# Fitting a minibinder to the helices and strands of a CinA domain

How do you cover small hydrophobic side chains on a protein surface while satisfying the charges and backbone groups around them? That is the problem at this site on a CinA C-terminal domain-containing protein from Sutterellaceae, where helices bearing alanine, aspartate and arginine lie beside an isoleucine-bearing strand. The binder is a 77-residue minibinder. Every structure and binding outcome here is computed, and none is measured.

Target sequence: MEEKSIESLAEELGRAALKHGARIATAESCTAGGISYAITSVPGSSGWFDRGFVTYTERSKIEMLGVPMGVIRSRGVVSEDVAAAMAQGALDRSDAAYTVAVTGIAGPDGAEPDKPVGTVCFGFAERTASGIVIESETCHFTGDRAAVRESTVRQALAGLLKRINETSL

Starting binder sequence: EKLDLEELKRIVENPEEAMENVFFIYRQVRENLSPSEFEEFMEYVEKLAKEDPEGYKEFLEFLGRFGKFERYFRRKR

Backbone model:
């Protein structure tokens, strides 16, 4: 039992969110709603899931989430800074205390010089007593388009769960 | 990639570059600057913003949403 299923992660996430009295929101590009889909497969998820943003294009990231155009231009749309901006945007535009954002290259095309197919950047934003905290990370997943998208969903759920569990009650 | 205080100061000397790097700067400050280095950095940013308020407006508004920056700006008011 080395890797939890997406369903198990979503169920654990829901229990953790309810325990902390916190709502979650998502900002998705390459997964196109897959994280939100996994979350809403859990009965009663309306009690802890606030909303999801699907921002597949650069323009939608700017318009829906307020991602600064300069960050996209200087860092690229698949970057930790854009993922961070997406997560912050989702936090600002929802009732969530925890958000996750994903932007990446699921393939088969779209590789960039330092960003092969399977590169996915994550942003995590959290509202705390001392203000907003944002973290980001980059993962390099293997497999075809479906495998990369699935791995992204799994990592997003696991990352949210980790951060909620690290918060003291 | 880690930057020291003086390297961070250089990035913020151009307001457009500061804004383009705002999340990178946030991470560097949060993760790598001591409290005294944070104060020195913020004093430098305020000096630049005093000299070019319009140029730094967006950068300061964005930074002000994050924990220790928000607390710093509140203390100055």
């Amino acid at each position: 039992m080395e890797e939890k299923s997406i369903e198990s992660l979503a169920e654990e996430l829901g229990r953790a969110a309810l325990k902390h009295g916190a709502r979650i929101a998502t900002a998705e590009s390459c997964t196109a709603g897959g994280i939100s889909y996994a979350i809403t497969s859990v009965p009663g998820s309306s009690g802890w899931f606030d909303r999801g943003f699907v921002t597949y294009t650069e323009r939608s990231k700017i318009e829906m989430l307020g991602v600064p155009m300069g960050v996209i231009r200087s860092r690229g749309v698949v970057s930790e800074d854009v993922a961070a901006a997406m997560a912050q945007g989702a936090l600002d535009r929802s009732d969530a205390a925890y958000t996750v954002a994903v932007t990446g290259i699921a393939g088969p095309d779209g590789a960039e010089p330092d960003k092969p197919v399977g590169t996915v950047c994550f942003g995590f934003a959290e509202r705390t007593a001392s203000g907003i905290v944002i973290e980001s990370e980059t993962c390099h997943f293997t497999g075809d388009r479906a495998a990369v998208r699935e791995s992204t969903v799994r990592q997003a759920l696991a990352g949210l769960l980790k951060r909620i569990n690290e918060t003291s009650l | 990639e880690k930057l020291d205080l003086e390297e961070l100061k250089r990035i913020v000397e151009n307001p457009e570059e500061a804004m383009e790097n705002v999340f990178f700067i946030y991470r560097q400050v949060r993760e790598n600057l001591s409290p005294s280095e944070f104060e020195e950095f913020m004093e430098y940013v305020e000096k630049l913003a005093k000299e070019d308020p319009e140029g730094y407006k967006e950068f300061l508004e964005f930074l002000g949403r994050f924990g220790k920056f928000e607390r710093y700006f509140r203390r100055k008011r």

## The target's helical face

With Phe23 to Tyr and Phe62 to Ile, the binder is predicted to bind far more strongly than the start, which has no reliable pose. Tyr23, in binder helix 2, rests against target Val71, Asp81, Ala84, Ala85 and Gln88 and hydrogen bonds to Gln88. Ile62, in helix 4, only grazes target Pro68 and Gln88. Tyrosine plausibly suits a flat patch with a polar edge, though the substitutions are not tested separately. Both enter the running best.

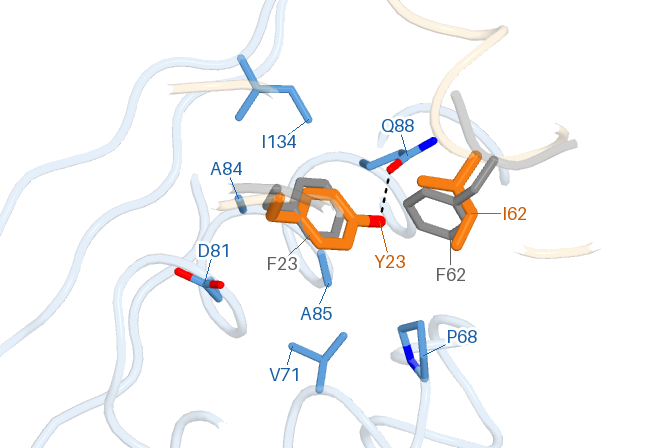
Phe23 to Tyr and Phe62 to Ile near target Pro68, Ala84 and Gln88, with old side chains gray, new ones orange and target residues blue. In every panel, a dashed line is a polar contact in that particular model; the description keeps to bonds found in a majority of the models.

Once Asn21 to Trp and Arg65 to Phe are introduced, the design is expected to become a far weaker binder. In the running best, Asn21 in helix 2 hydrogen bonds to target Arg75. Arg65 in helix 4 forms a salt bridge with target Asp92, lies against Ile132 and pairs with its backbone. Neither aromatic replacement offers the same polar chemistry, and the mutant cannot be placed reliably.

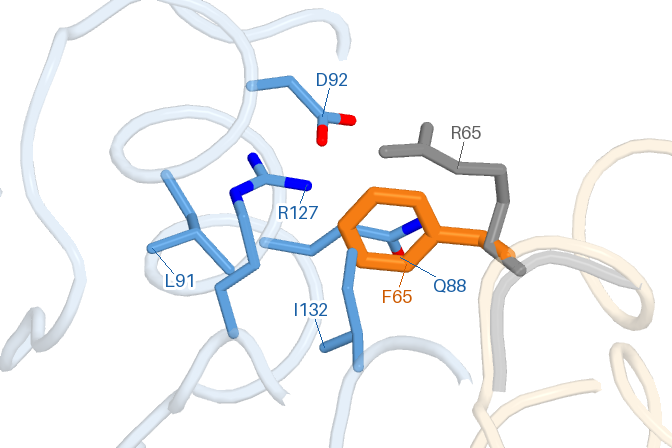
Arg65 to Phe, laid onto the earlier pose, near target Asp92, Arg127 and Ile132.

For the Glu20 to Arg and Phe24 to Glu mutant, predicted affinity declines sharply. Both sit in helix 2. Arg20 still touches target Ser74 but loses glutamate's Gly70 contact and salt bridge to Arg73. Glu24 trades packing against target Arg75 for a probably repulsive approach to Asp81.

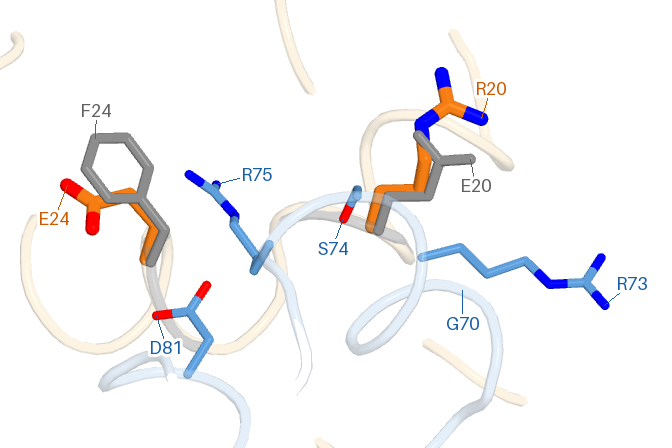
Glu20 to Arg and Phe24 to Glu near target Arg73, Ser74, Arg75 and Asp81.

The computed call on Phe24 to Val with Glu58 to Phe is strongly unfavorable. Phe24 leans on target Arg75 and hydrogen bonds to Asp81 through its backbone, while the smaller valine scarcely reaches either. Phe58 in helix 4 covers target Pro68 better than glutamate does, apparently without compensating.

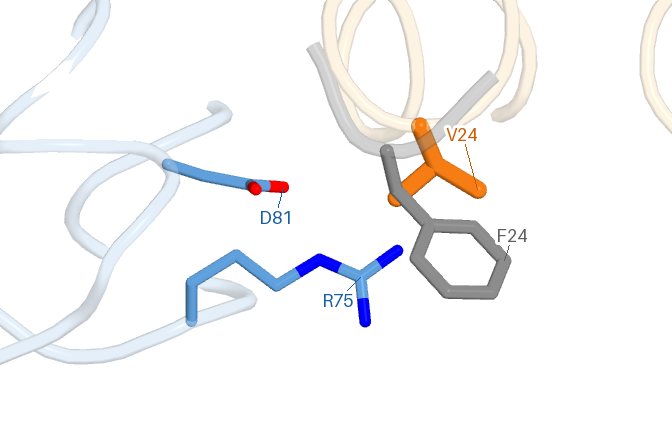
Phe24 to Val beside target Arg75 and Asp81.

## Between the target's helices and strand edge

Tyr23 to Phe with Arg65 to Tyr is predicted to be highly detrimental relative to the running best. No trustworthy pose emerges, perhaps because the pair removes both the hydroxyl available to target Gln88 and the positive charge facing Asp92.

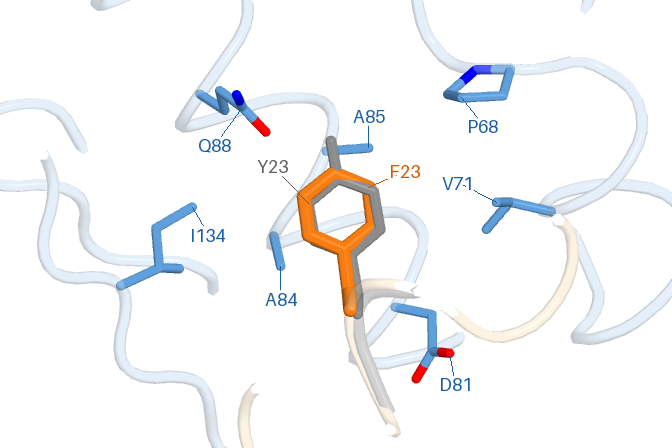
Tyr23 to Phe, laid onto the earlier pose, near target Ala84, Ala85 and Gln88.

If the binder takes Glu20 to Lys and Arg65 to Met, it is expected to bind much less strongly. Its placement is uncertain, but the old contacts suggest a reason: lysine reverses the charge that pairs with target Arg73, and methionine offers no charge to target Asp92.

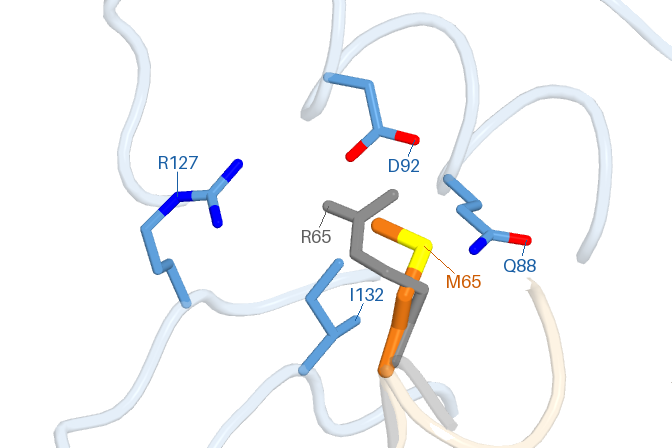
Arg65 to Met near target Asp92, Arg127 and Ile132.

Once Tyr23 to Arg and Glu70 to Phe go in, modelled binding becomes far weaker, with no dependable pose. A flexible cation probably covers the target's alanines less well than a ring. In binder helix 5, phenylalanine cannot reproduce Glu70's side-chain hydrogen bond to the backbone of target Gly131.

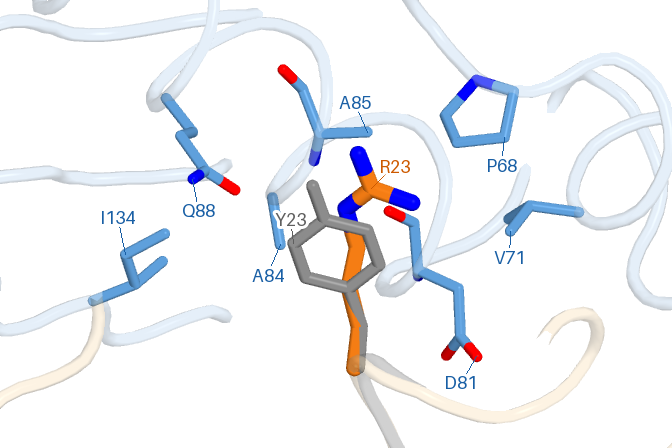
Tyr23 to Arg, laid onto the earlier pose, near target Asp81, Ala84, Ala85 and Gln88.

For Arg27 to Lys with Arg65 to Thr, predicted affinity falls steeply. Arg27 in helix 2 forms a salt bridge with target Asp81, close to the like-charged Arg75. Lysine keeps that charge, whereas the short, neutral Thr65 cannot form a salt bridge with target Asp92. With the pose unresolved, either substitution could be responsible.

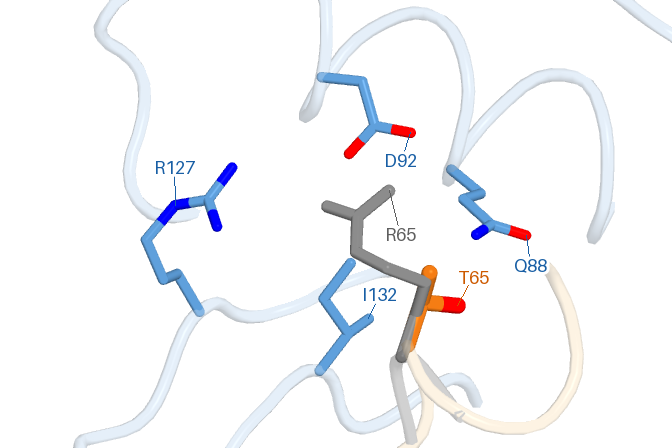
Arg65 to Thr, laid onto the earlier pose, near target Asp92 and Ile132.

Val22 to Ile with Arg65 to Glu receives a strongly unfavorable prediction. Val22 in helix 2 only brushes target Val71, and the mutant gives no credible pose to show how isoleucine fits. Glutamate at binder position 65 would face target Asp92, presumably turning attraction into repulsion.

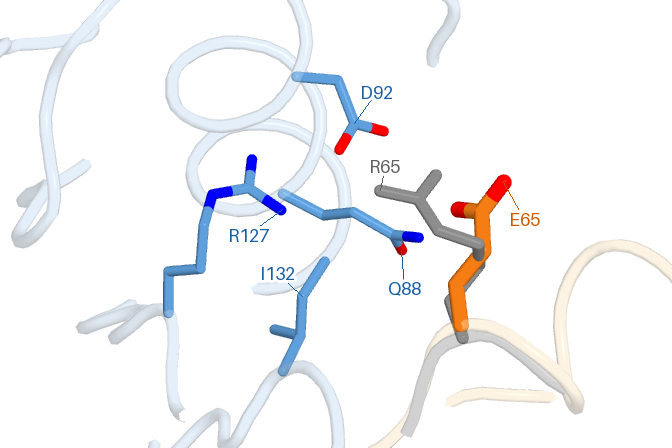
Arg65 to Glu, laid onto the earlier pose, near target Asp92 and Arg127.

Glu20 to Lys with Tyr23 to Phe is expected to be very detrimental. The binder no longer settles into a convincing position. Even with binder Arg65 intact, losing the partners for target Arg73 and Gln88 together may cost too much.

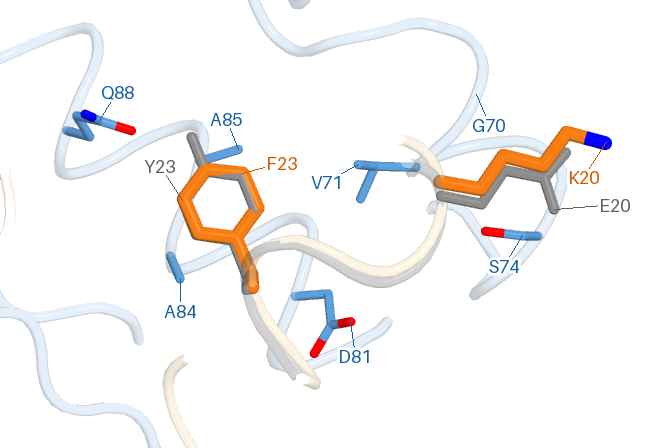
Glu20 to Lys and Tyr23 to Phe near target Gly70, Ser74 and Gln88.

## The target's strand and adjoining loop

Given Phe66 to Leu and Arg71 to Glu, the binder is predicted to bind more strongly. Leu66, in a binder loop, keeps the hydrophobic contacts with target Ile132 and Ile134 but leaves Gln88. Glu71 in helix 5 touches and hydrogen bonds to target Ser130, as arginine does.

Elsewhere, binder Tyr23 gains packing against target Ile134, and binder Glu70 against Gly131. Binder Phe24 loses its backbone bond to target Asp81, and binder Arg27 no longer crowds target Arg75. The benefit may therefore come from a reseating of the interface. Both substitutions carry forward.

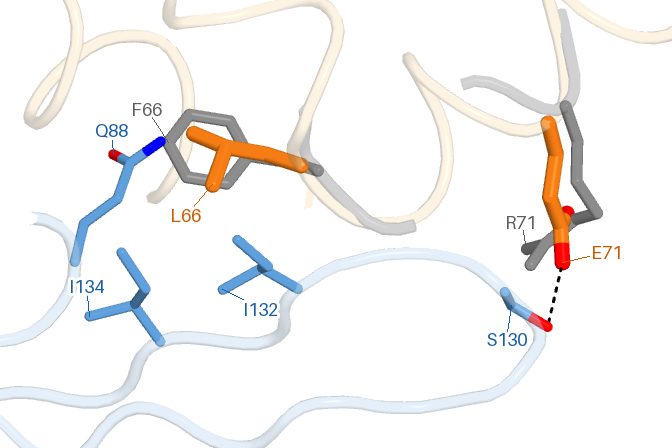
Phe66 to Leu and Arg71 to Glu near target Gln88, Ser130, Ile132 and Ile134.

## The middle of binder helix 2

Once Tyr23 to Phe and Phe24 to Tyr are introduced, predicted binding becomes much weaker, and the pose is unreliable. The pair effectively moves a hydroxyl from the ring facing target Gln88 to the ring facing Arg75, which suggests that its location matters.

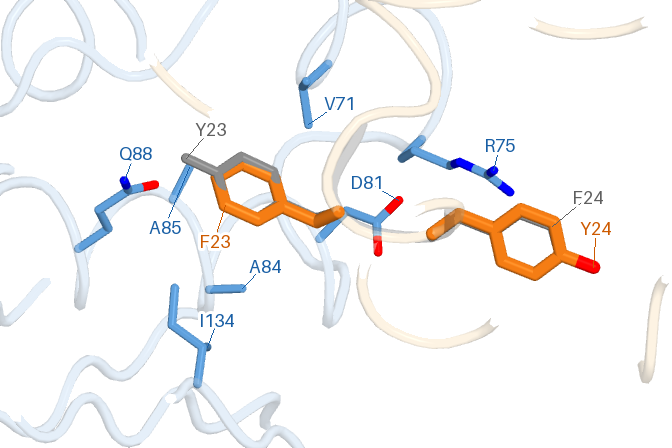
Tyr23 to Phe and Phe24 to Tyr near target Arg75, Asp81 and Gln88.

For Tyr23 to Asn with Phe24 to Asn, computed affinity drops heavily, and no clear binding mode remains. Asparagine can hydrogen bond, but is probably too small and polar to replace rings that cover target Ala84, Ala85, Ile134 and Arg75.

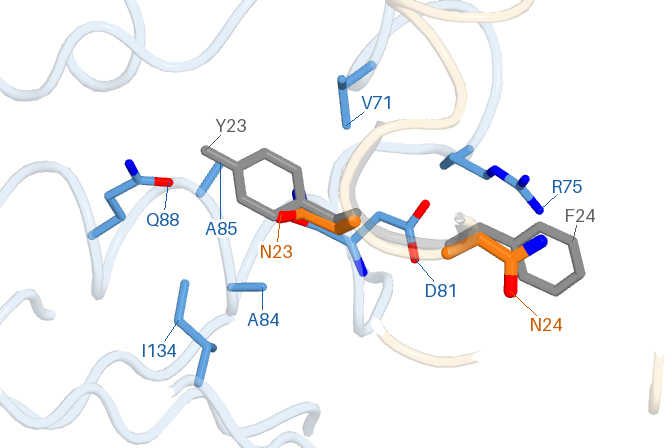
Tyr23 to Asn and Phe24 to Asn, laid onto the earlier pose, near target Arg75, Ala85 and Gln88.

The modelled verdict on Val22 to Tyr with Arg27 to His is strongly unfavorable. Tyr22 fits against target Val71 and Ala85 and hydrogen bonds to the Asp81 and Ala85 backbones, while binder Tyr23 gains bonds to target Ser136. However, His27 gives up the Asp81 salt bridge and merely skims target Ile134. Binder Tyr23 also leaves Ala85, and binder Glu20 loses its Gly70 contact and backbone bond to Ser74. The new contacts seem to displace more useful ones.

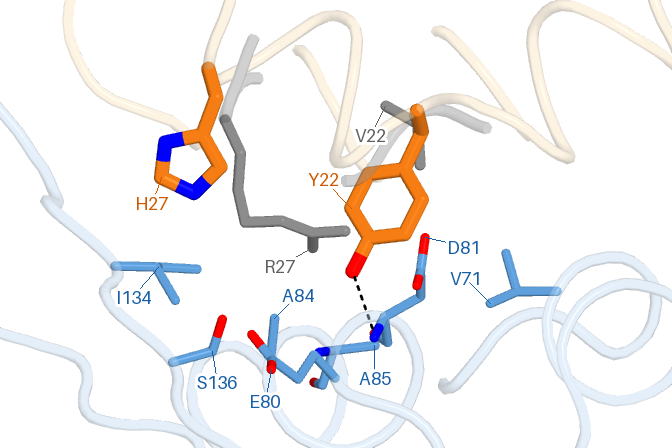
Val22 to Tyr and Arg27 to His near target Val71, Asp81, Ala85 and Ser136.

Tyr23 to Phe with Glu37 to Gln is predicted to be highly detrimental. Phe23 still covers target Asp81, Ala84, Ala85 and Ile134, but loses both packing and hydrogen bonding with Gln88. Position 37, in binder helix 3, has no lasting target contact in either form, so the missing hydroxyl is the likelier cause, although it is not isolated.

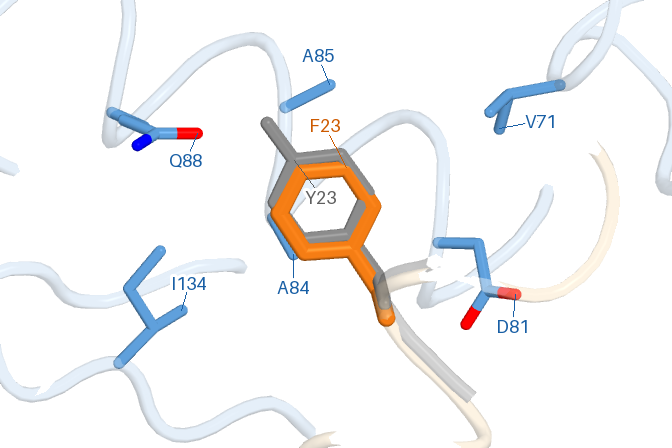
Tyr23 to Phe among target Asp81, Ala84, Ala85, Gln88 and Ile134.

## Binder helix 4 and its neighbours

With Ile62 to Val and Glu71 to Ala, the binder is expected to bind about as strongly. Val62 gains a backbone hydrogen bond to target Gln88, while Ala71 lets go of target Ser130. Binder Arg30 gains a bond to the backbone of target Ile134, and binder Phe24 loses its Arg75 packing. These shifts may cancel, and the running best is unchanged.

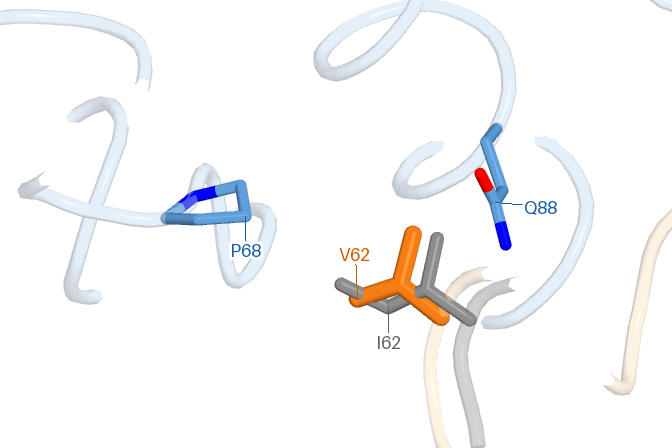
Ile62 to Val beside target Pro68 and Gln88.

Once Glu51 to Lys and Arg65 to Lys are introduced, the design is predicted to become a tighter binder. Lys65 keeps the salt bridge to target Asp92 and the backbone pairing with Ile132, while shedding arginine's Ile132 packing and its closeness to target Arg127. Binder Ile62 now rests on target Pro68 and bonds to Gln88 through its backbone. Reduced repulsion is a plausible explanation, though Lys51 in helix 3 could contribute despite, like Glu51, making no persistent contact. Both substitutions are kept.

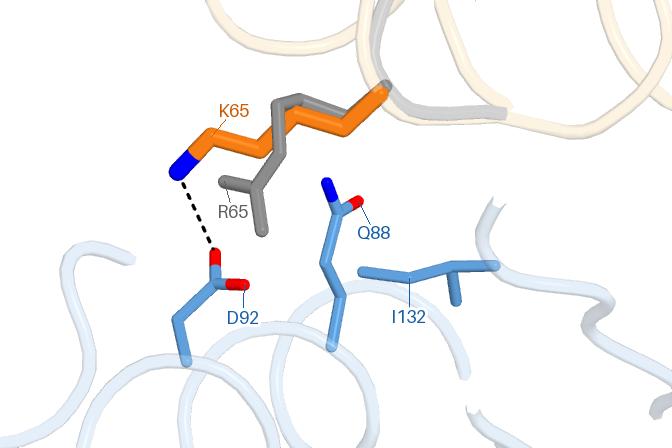
Arg65 to Lys near target Gln88, Asp92 and Ile132.

## The whole interface

The best design overall carries Tyr23, Lys51, Ile62, Lys65, Leu66 and Glu71. It has a confidently modelled interface and is predicted to bind far better than the start.

Final binder sequence: EKLDLEELKRIVENPEEAMENVYFIYRQVRENLSPSEFEEFMEYVEKLAKKDPEGYKEFLEILGKLGKFEEYFRRKR

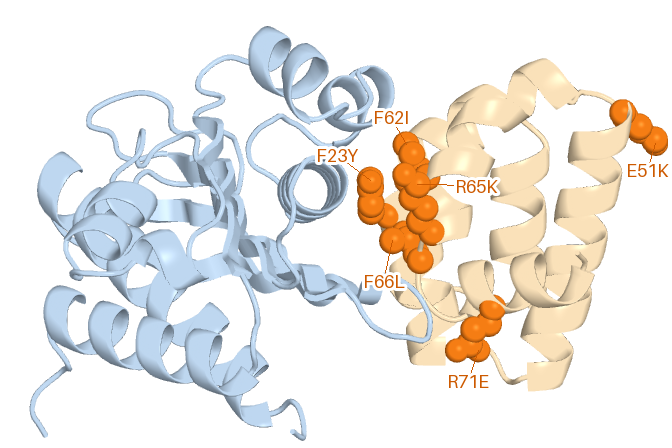
The final complex, with the target pale blue, the binder pale orange and side chains that differ from the start as orange spheres.

On binder helix 2, the predictions favor tyrosine at 23, covering target Ala84, Ala85 and Ile134 while hydrogen bonding to Gln88. Around it they favor Glu20 against target Gly70 and Ser74, polar Asn21 and aromatic Phe24 at target Arg75, and Arg27 paired with target Asp81. Binder Met19, Tyr26 and Arg30, never varied, meet target Pro68, Ile134 and Glu135 respectively.

Along the strand, they favor a positive residue at binder 65 for target Asp92, hydrophobic Leu66 over the target's isoleucines, and backbone bonds from binder Lys65 and Gly67 to target Ile132. Binder positions 62 and 71 appear more tolerant.

Because substitutions come in pairs, individual preferences remain inferences. Still, the predictions argue against removing the binder's hydroxyl at 23, shrinking the side chain at 24, putting a positive charge at 20, or leaving 65 neutral or acidic.